# Reading a Binder's Grip on a PIN Domain, One Edit at a Time

## The two sequences and the site

The target is a bacterial PIN domain-containing protein: MAKHLIDTDLYIDLIQSGTTLPLIREIYDKDAPGIYFSSVVAQELLAGARSPAGKRRVEILFRPFEKVGRVVTPSHNQWKAAGGILAKVRKDRPDLKSKLPALVNDCLLALTARSLGATLYTRNRDDFMLLQSVRSFSLVVIT

The binder is a minibinder of 76 residues, and its starting sequence is: MSEEERRRRREEERDLRLDYALIRLSIHFLYRYLARTNGKIPDPSDLKNFEEDLLKKGSDLDELYDLFDEFIDRFD

The two are predicted to dock like this:
Amino acid sequence: MAKHLIDTDLYIDLIQSGTTLPLIREIYDKDAPGIYFSSVVAQELLAGARSPAGKRRVEILFRPFEKVGRVVTPSHNQWKAAGGILAKVRKDRPDLKSKLPALVNDCLLALTARSLGATLYTRNRDDFMLLQSVRSFSLVVIT
Amino acid sequence: MSEEERRRRREEERDLRLDYALIRLSIHFLYRYLARTNGKIPDPSDLKNFEEDLLKKGSDLDELYDLFDEFIDRFD
Repeated sequence: MAKHLIDTDLYIDLIQSGTTLPLIREIYDKDAPGIYFSSVVAQELLAGARSPAGKRRVEILFRPFEKVGRVVTPSHNQWKAAGGILAKVRKDRPDLKSKLPALVNDCLLALTARSLGATLYTRNRDDFMLLQSVRSFSLVVIT
Repeated sequence: MSEEERRRRREEERDLRLDYALIRLSIHFLYRYLARTNGKIPDPSDLKNFEEDLLKKGSDLDELYDLFDEFIDRFD
């Protein structure tokens, strides 16, 4: 059974316009038991919700994963590994020093995908390909 | 009807369609998950009744959420 982890930006498109509905529905149809929802994604979606309606949509989306025990939270070791990845990016790409704080959540998502053996789905090619150059994980970039 | 009222009506209809689509997607995930893991799912008549209740609540998202959350508890 293939495993899947969906990045925040694809869920934002789903919640705001429904643009990613066919993609996400297809993944759900094929591999529902292998789909995980990251608590990092949940907090980003809730932090970005500007209205009570937006918050409710996030809750509707997240609730079934809670019901079946498919919410994943970064472990202490994954937090430590994220620090190591960012330290290497800082050393190898000093021009990106100011961007490092913005990469923390992406690191945690990539490490979650790696630990699960899951494919991470995202529209954010640049950030995740940068992280992939430091630590391997399965990635699909949606255009 | 004024142009502003037409715009507001179109936005409300779009939001309602999206809300229903998200509820249906979330329910669909549970059906697929539990069917593939041999879990218990509600009877098809329960799903039909739930969908009829959603239509009766119209655009009140808090009531739609309450119906959704109650229906989710029927999965075990």

Let us look at the site before changing anything. The target offers two helical stretches, one running roughly from L14 to K30 and the other from P52 to V68, with loop residues such as A32, P33 and R70 at the edge. Nonpolar side chains such as L14, L21, I60 and P64 sit among many positive ones, including R25, R57, R63 and K67.

The binder answers mainly with helix 1. Its L18, L22, L25, F29, L30 and Y33 lie against the target, while D15 and D19 pair with the target's R57. Helix 3 adds Y65, F68, D69 and I72.

Everything here, structures and outcomes alike, is computed by a prediction model rather than measured, and real binding may differ. Each trial is compared with the parent sequence, the best design so far. Edits often come in pairs, so a result belongs to the pair unless another trial separates them.

## Helix 3 and the length of helix 1

Consider two nonpolar residues on the binder's helix 3. Are F to L at position 68 and I to L at position 72 likely to be harmful to binding?

Prediction: yes, likely harmful, so the parent sequence stays as it was. F68 rests on the target's I60, and L68 still does. I72 touches the target's R63 and K67, but L72 keeps only R63. Nearby, the binder's D73 loses its salt bridge with R63, and F75 loses its backbone hydrogen bond to K67. The likely reason is a thinner contact across this end of helix 3, since leucine is smaller than phenylalanine and lacks its ring. The pair does not say which edit matters more.

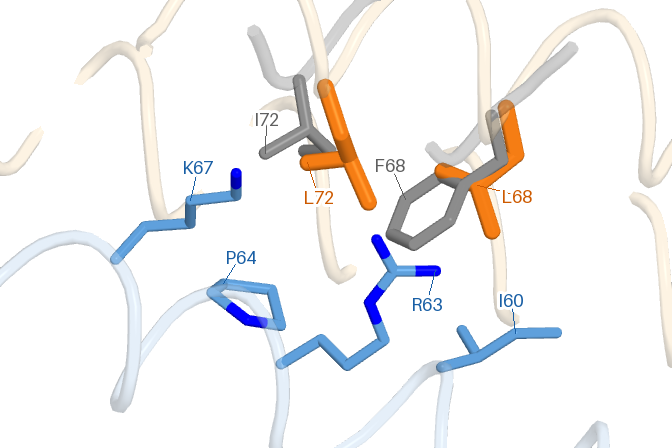
Close-up of I to L at position 72 and F to L at position 68, with the target's I60, R63, P64 and K67; the old side chains are gray, the new ones orange and the target's residues blue. Dashes in these pictures mark polar contacts in a single prediction; the discussion ignores those that don't recur across predictions.

Now move to helix 1. Does the variant with I to F at position 23 and Y to F at position 33 gain or lose affinity compared with the parent sequence?

Prediction: neither; affinity is about the same, and the parent sequence is kept. I23 and F23 both sit against the target's I60. Y33 touches the target's A32, P33, V68 and R70, and F33 touches all four as well. Tyrosine and phenylalanine share an aromatic ring and differ by one hydroxyl, so the inference is that the ring does most of the work at 33.

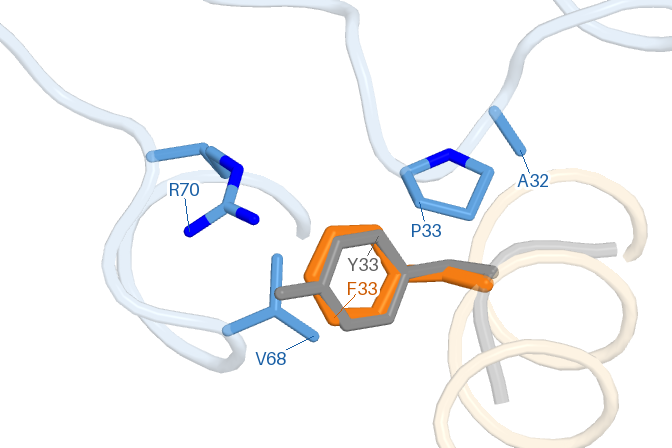
Close-up of Y to F at position 33, with the target's A32, P33, V68 and R70.

What about the two ends of the helix 1 contact? Is the variant with L to N at position 18 and T to K at position 37 worse at binding than the parent sequence?

Prediction: yes, far worse, and neither edit is carried forward. L18 packs against the target's S17 and R57. N18 loses R57 and only grazes Q16 and S17. K37 keeps T37's contact with the target's P33 but brings a positive charge near R70. Elsewhere, the binder's S26, I72 and F75 each lose a contact, while D73 gains a salt bridge with K67. A short polar side chain replacing a nonpolar one, together with a new like-charge pairing, probably accounts for part of the drop. The two effects cannot be separated.

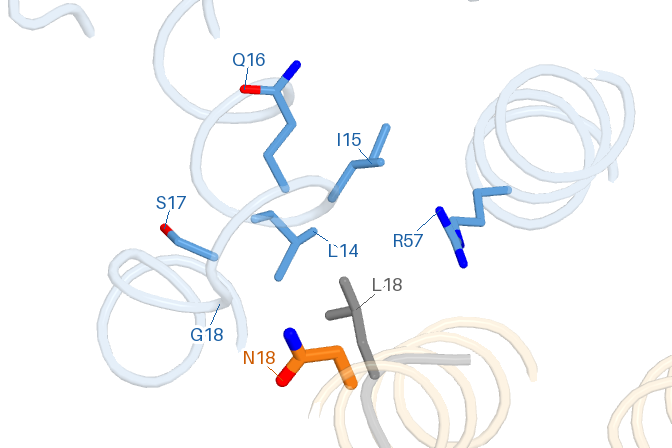
Close-up of L to N at position 18, with the target's L14, I15, Q16, S17, G18 and R57.

Suppose a charge is removed at one place and added at another. How is binding affected by D to N at position 19 with Y to R at position 33?

Prediction: it isn't, really, and the parent sequence stands. D19 both packs against the target's R57 and forms a salt bridge with it; N19 keeps the packing alone. R33 loses A32 but still lies along P33, V68 and R70, and its side chain hydrogen-bonds to the backbone of P33. It also places like charge beside R70. The likely reason for the even result is that arginine's long side chain preserves much of tyrosine's contact.

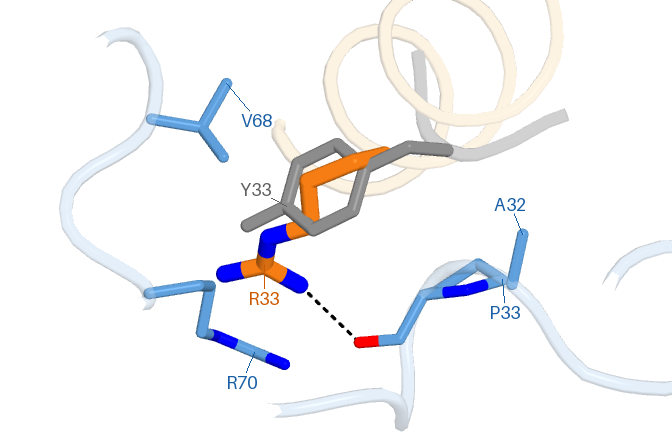
Close-up of Y to R at position 33, with the target's A32, P33, V68 and R70.

## The R25 side and the charged edge at R63 and K67

Position 28 has no steady contact in the parent sequence. Are H to M at position 28 and F to L at position 68 likely to be harmful to binding?

Prediction: no, likely neutral, and the parent sequence remains. M28 now reaches the target's R25, Y28 and D29. L68 keeps the contact with I60 that F68 had, and the binder's L61 newly touches R57. One inference is that methionine's flexible nonpolar chain offsets a small cost at 68; another is that neither edit matters much. The pair cannot decide between them.

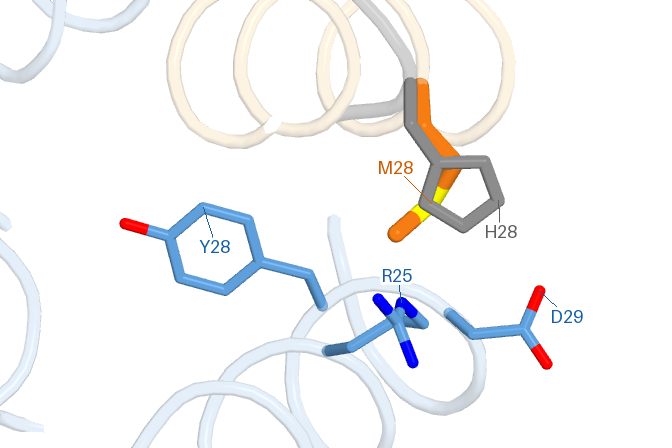
Close-up of H to M at position 28, with the target's R25, Y28 and D29.

Next, look at charge on helix 3. Does the variant with D to S at position 69 and I to R at position 72 gain or lose affinity compared with the parent sequence?

Prediction: it loses affinity, by a large margin, so both edits are dropped. D69 forms a salt bridge with the target's R63, whereas S69 has no steady contact. I72 packs against R63 and K67; R72 still packs against K67 but sets its positive charge close to R63. The binder's S26, F29 and Y33 also lose one contact each. The plain inference is electrostatic: a negative charge leaves a positive patch and a positive one arrives.

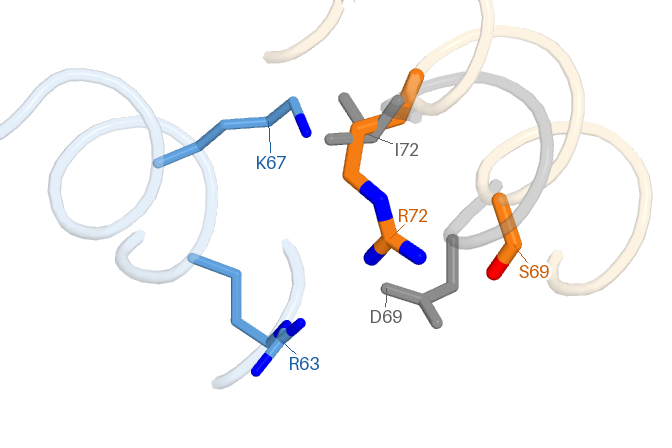
Close-up of I to R at position 72 and D to S at position 69, with the target's R63 and K67.

What happens when nonpolar residues are merely reshaped? Is the variant with L to I at position 25 and I to V at position 72 worse at binding than the parent sequence?

Prediction: no, they're comparable, and the parent sequence does not change. L25 sits against the target's L21, R25 and Y28; I25 keeps all three and adds I24. V72 holds on to both R63 and K67, just as I72 does. Similar size and the same nonpolar character probably explain the level result.

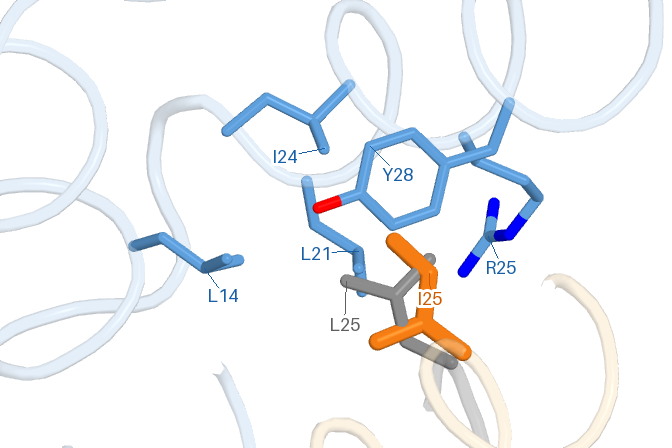
Close-up of L to I at position 25, with the target's L14, L21, I24, R25 and Y28.

Position 72 can also be made polar without a charge. How is binding affected by L to K at position 61 with I to T at position 72?

Prediction: hardly at all, and the parent sequence is retained. Neither L61 nor K61 has a steady contact. T72 gives up I72's packing on the target's R63 and K67, though the binder's backbone at 72 now hydrogen-bonds to K67. D73's salt bridge with R63 and F75's backbone hydrogen bond to K67 disappear. That new backbone bond may offset some of the loss, but the contacts do not fully explain the tie.

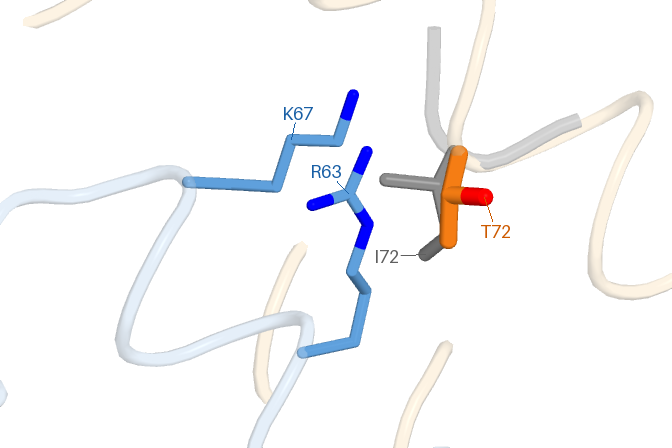
Close-up of I to T at position 72, with the target's R63 and K67.

## The middle of helix 1, over I60 and P64

Here a small polar residue sits among nonpolar neighbors. Are S to I at position 26 and D to G at position 76 likely to be harmful to binding?

Prediction: yes, likely harmful, and the parent sequence stays in place. The side chain of S26 hydrogen-bonds to the backbone of the target's I60 and packs on I60 and P64. I26 keeps the packing and adds L61, but it cannot make that hydrogen bond. At 76, a slight contact with K67 vanishes. Loss of the serine's bond is the likelier reason, though D76G was not tested alone.

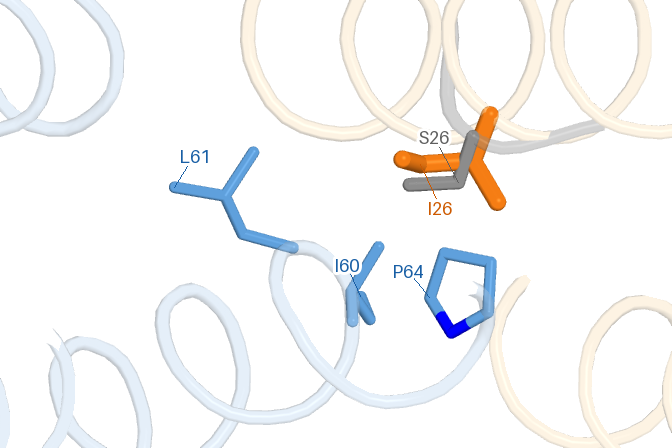
Close-up of S to I at position 26, with the target's I60, L61 and P64.

One turn along is a leucine. Does the variant with L to N at position 30 and D to G at position 76 gain or lose affinity compared with the parent sequence?

Prediction: it loses affinity, and neither edit is kept. L30 packs against the target's P64 and K67, while N30 makes only faint contact with P64 and V68. G76 touches K67 as lightly as D76 did. The binder's F68 gains P64, but S26, I72 and F75 each lose a contact. A polar amide in a nonpolar contact is a reasonable explanation, with position 76 probably the lesser partner.

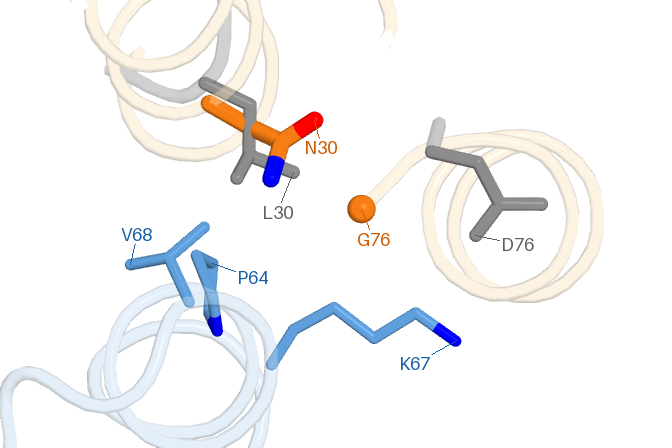
Close-up of L to N at position 30 and D to G at position 76, with the target's P64, K67 and V68.

If the target is so positive, why not add acids? Is the variant with Y to D at position 33 and I to D at position 72 worse at binding than the parent sequence?

Prediction: yes, worse, and the parent sequence survives unchanged. D33 gains a salt bridge with the target's R70 but gives up Y33's packing on A32, P33, V68 and R70. D72 keeps R63 and K67 and pairs with both, yet the binder's D69 loses its own salt bridge with R63. L25 and R36 lose contacts too. The inference is that new charge pairs do not repay the lost packing at 33, where the ring or a long side chain had preserved it.

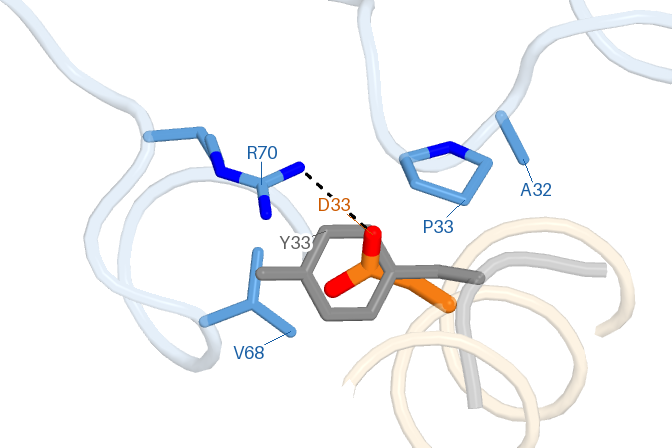
Close-up of Y to D at position 33, with the target's A32, P33, V68 and R70.

The same thought applies at the center of helix 1. How is binding affected by L to E at position 22 with R to K at position 32?

Prediction: negatively, so the parent sequence is unaltered. L22 packs on the target's L14, I15 and R57. E22 pairs with R57 and touches I60 and L61, but leaves L14 and I15. R32's side chain hydrogen-bonds to the backbone of D29; K32 loses that bond and only skims its surroundings. A charged residue replacing a nonpolar one beside L14 and I15 probably hurts, but the lost arginine contact may contribute as much.

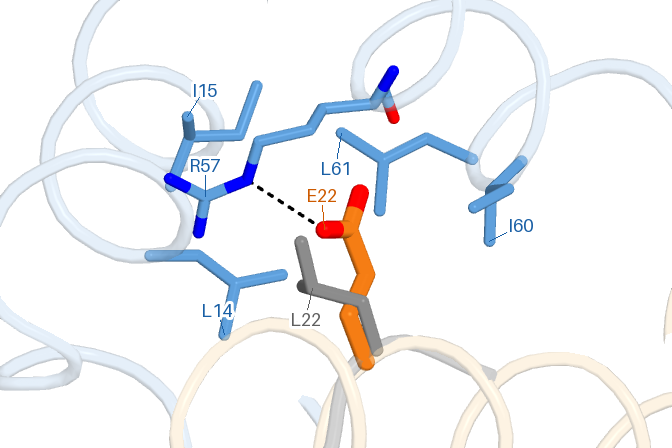
Close-up of L to E at position 22, with the target's L14, I15, R57, I60 and L61.

## The helix 1 face, from R57 to V68

Two residues on this face now become leucine. Are D to L at position 19 and F to L at position 29 likely to be harmful to binding?

Prediction: no, likely beneficial. Both edits are carried forward, and L19 and L29 join the parent sequence. This is a surprise from the contacts alone. D19's salt bridge with the target's R57 goes, and L19 only brushes R57 and I60. F29 touches Y28, A32, I35, P64, F65 and V68, whereas L29 keeps just Y28, A32 and F65. In compensation, the binder's Y65 gains packing on R57 and hydrogen bonds to R57 and to the backbone of A53. These may help, but the contacts do not settle why the pair improves.

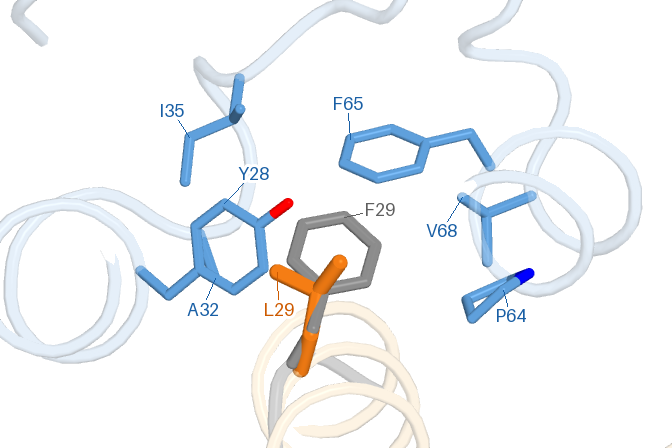
Close-up of F to L at position 29, with the target's Y28, A32, I35, P64, F65 and V68.

Return to position 25, this time with a ring. Does the variant with L to F at position 25 and F to L at position 68 gain or lose affinity compared with the new parent sequence?

Prediction: it loses affinity, by a large margin, and the parent sequence keeps L25 and F68. The model cannot place this variant on the target with confidence, so there are no new contacts to interpret. L25 had packed on L21, R25 and Y28, and F68 on I60. Phenylalanine's greater size at 25 is a possible cause, but only a tentative one.

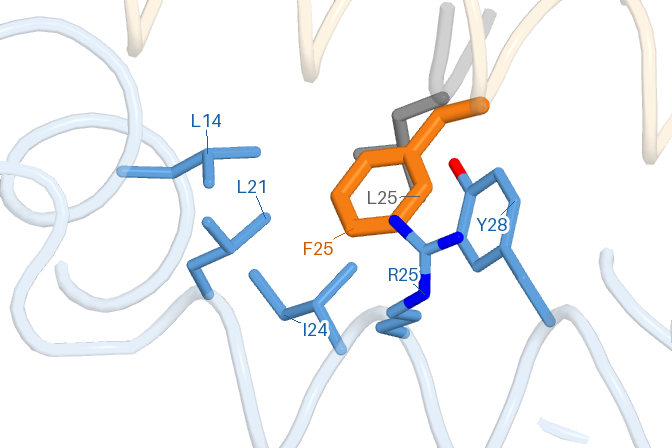
Close-up of L to F at position 25, with the target's L14, L21, I24, R25 and Y28.

Position 34 makes only a light contact with the target's V68. Is the variant with L to Y at position 34 and E to K at position 51 worse at binding than the parent sequence?

Prediction: no, it's better, and both edits enter the parent sequence. Y34 packs on the target's K67 and V68. Position 51, on helix 2, has no steady contact before or after. D15 gains a salt bridge with R57 and packing on A53, and L18 gains R57; S26, Y33 and Y65 each lose a contact. The larger aromatic side chain at 34 is the likely contributor, though K51 was not tested separately.

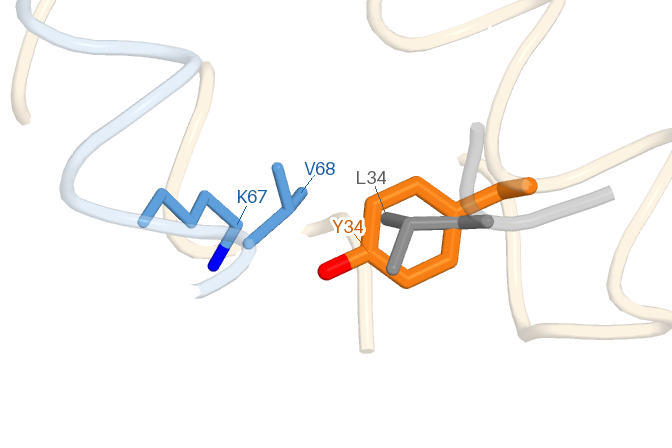
Close-up of L to Y at position 34, with the target's K67 and V68.

Can position 25 take a ring that also carries a hydroxyl? How is binding affected by L to Y at position 25 with Y to T at position 65?

Prediction: very negatively, and the parent sequence is left alone. Y25 keeps L25's contacts with the target's L14, L21, R25 and Y28, adds I24, and hydrogen-bonds to the backbone of I24 and R25. The contacts at 25 therefore do not explain the fall. Y65 packs on R56, E59 and I60, while T65 barely meets R56 and I60. Losing that aromatic bulk is a likely part of the cause.

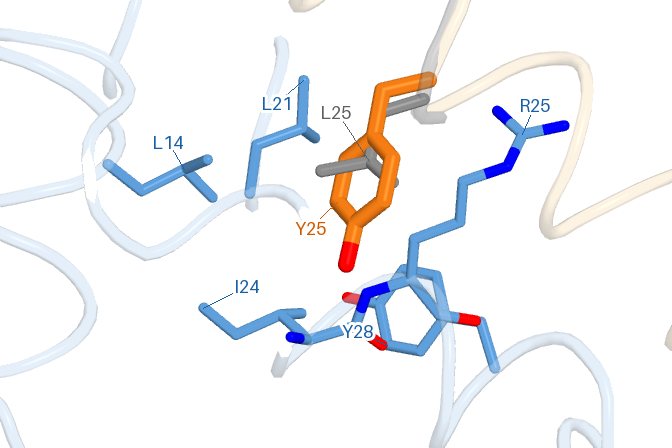
Close-up of L to Y at position 25, with the target's L14, L21, I24, R25 and Y28.

The best design overall is the last parent sequence, predicted to bind better than the start. It carries D to L at 19, F to L at 29, L to Y at 34 and E to K at 51: MSEEERRRRREEERDLRLLYALIRLSIHLLYRYYARTNGKIPDPSDLKNFKEDLLKKGSDLDELYDLFDEFIDRFD

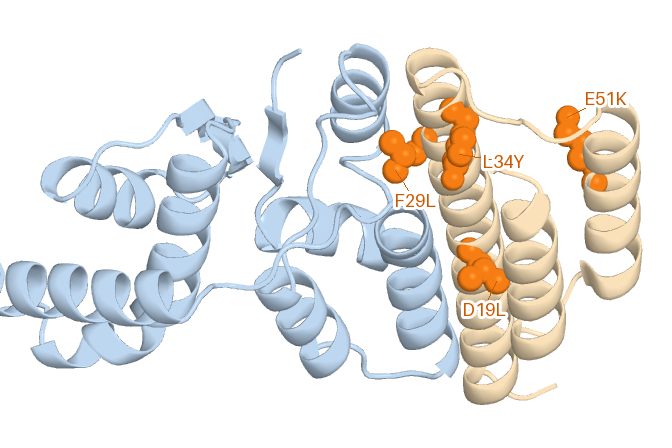
The whole final complex, with the target pale blue, the binder pale orange and the side chains that differ from the start shown as orange spheres.

## What this target wants from a binder

The predictions favor a mostly nonpolar helix 1. Keep leucine at 18, 22 and 30: each polar or charged replacement tried there came in a losing pair. At 25, leucine or isoleucine is favored; both variants with a ring there fell far, though each carried a second edit. Position 29 accepts leucine, and 34 appears to welcome tyrosine.

At 33, choose a side chain that covers P33 and V68. Tyrosine, phenylalanine and arginine all hold level in their pairs, while aspartate falls behind. Serine at 26 and arginine at 32 are worth keeping for their hydrogen bonds to the target's backbone, with some doubt because neither was tested alone.

On helix 3, the predictions favor tyrosine at 65 and an acid at 69, facing R63. Position 72 tolerates isoleucine, valine or threonine, but avoid arginine so close to R63. Phenylalanine at 68 is the safer choice, although leucine there held level in one pair.

Finally, do not count salt bridges alone. The target is rich in positive charge, yet acids at 22 and 33 came with predicted losses, and position 19 lost its acid in a pair that improved. The predictions favor covering the nonpolar surface first, then placing charge where it costs no packing.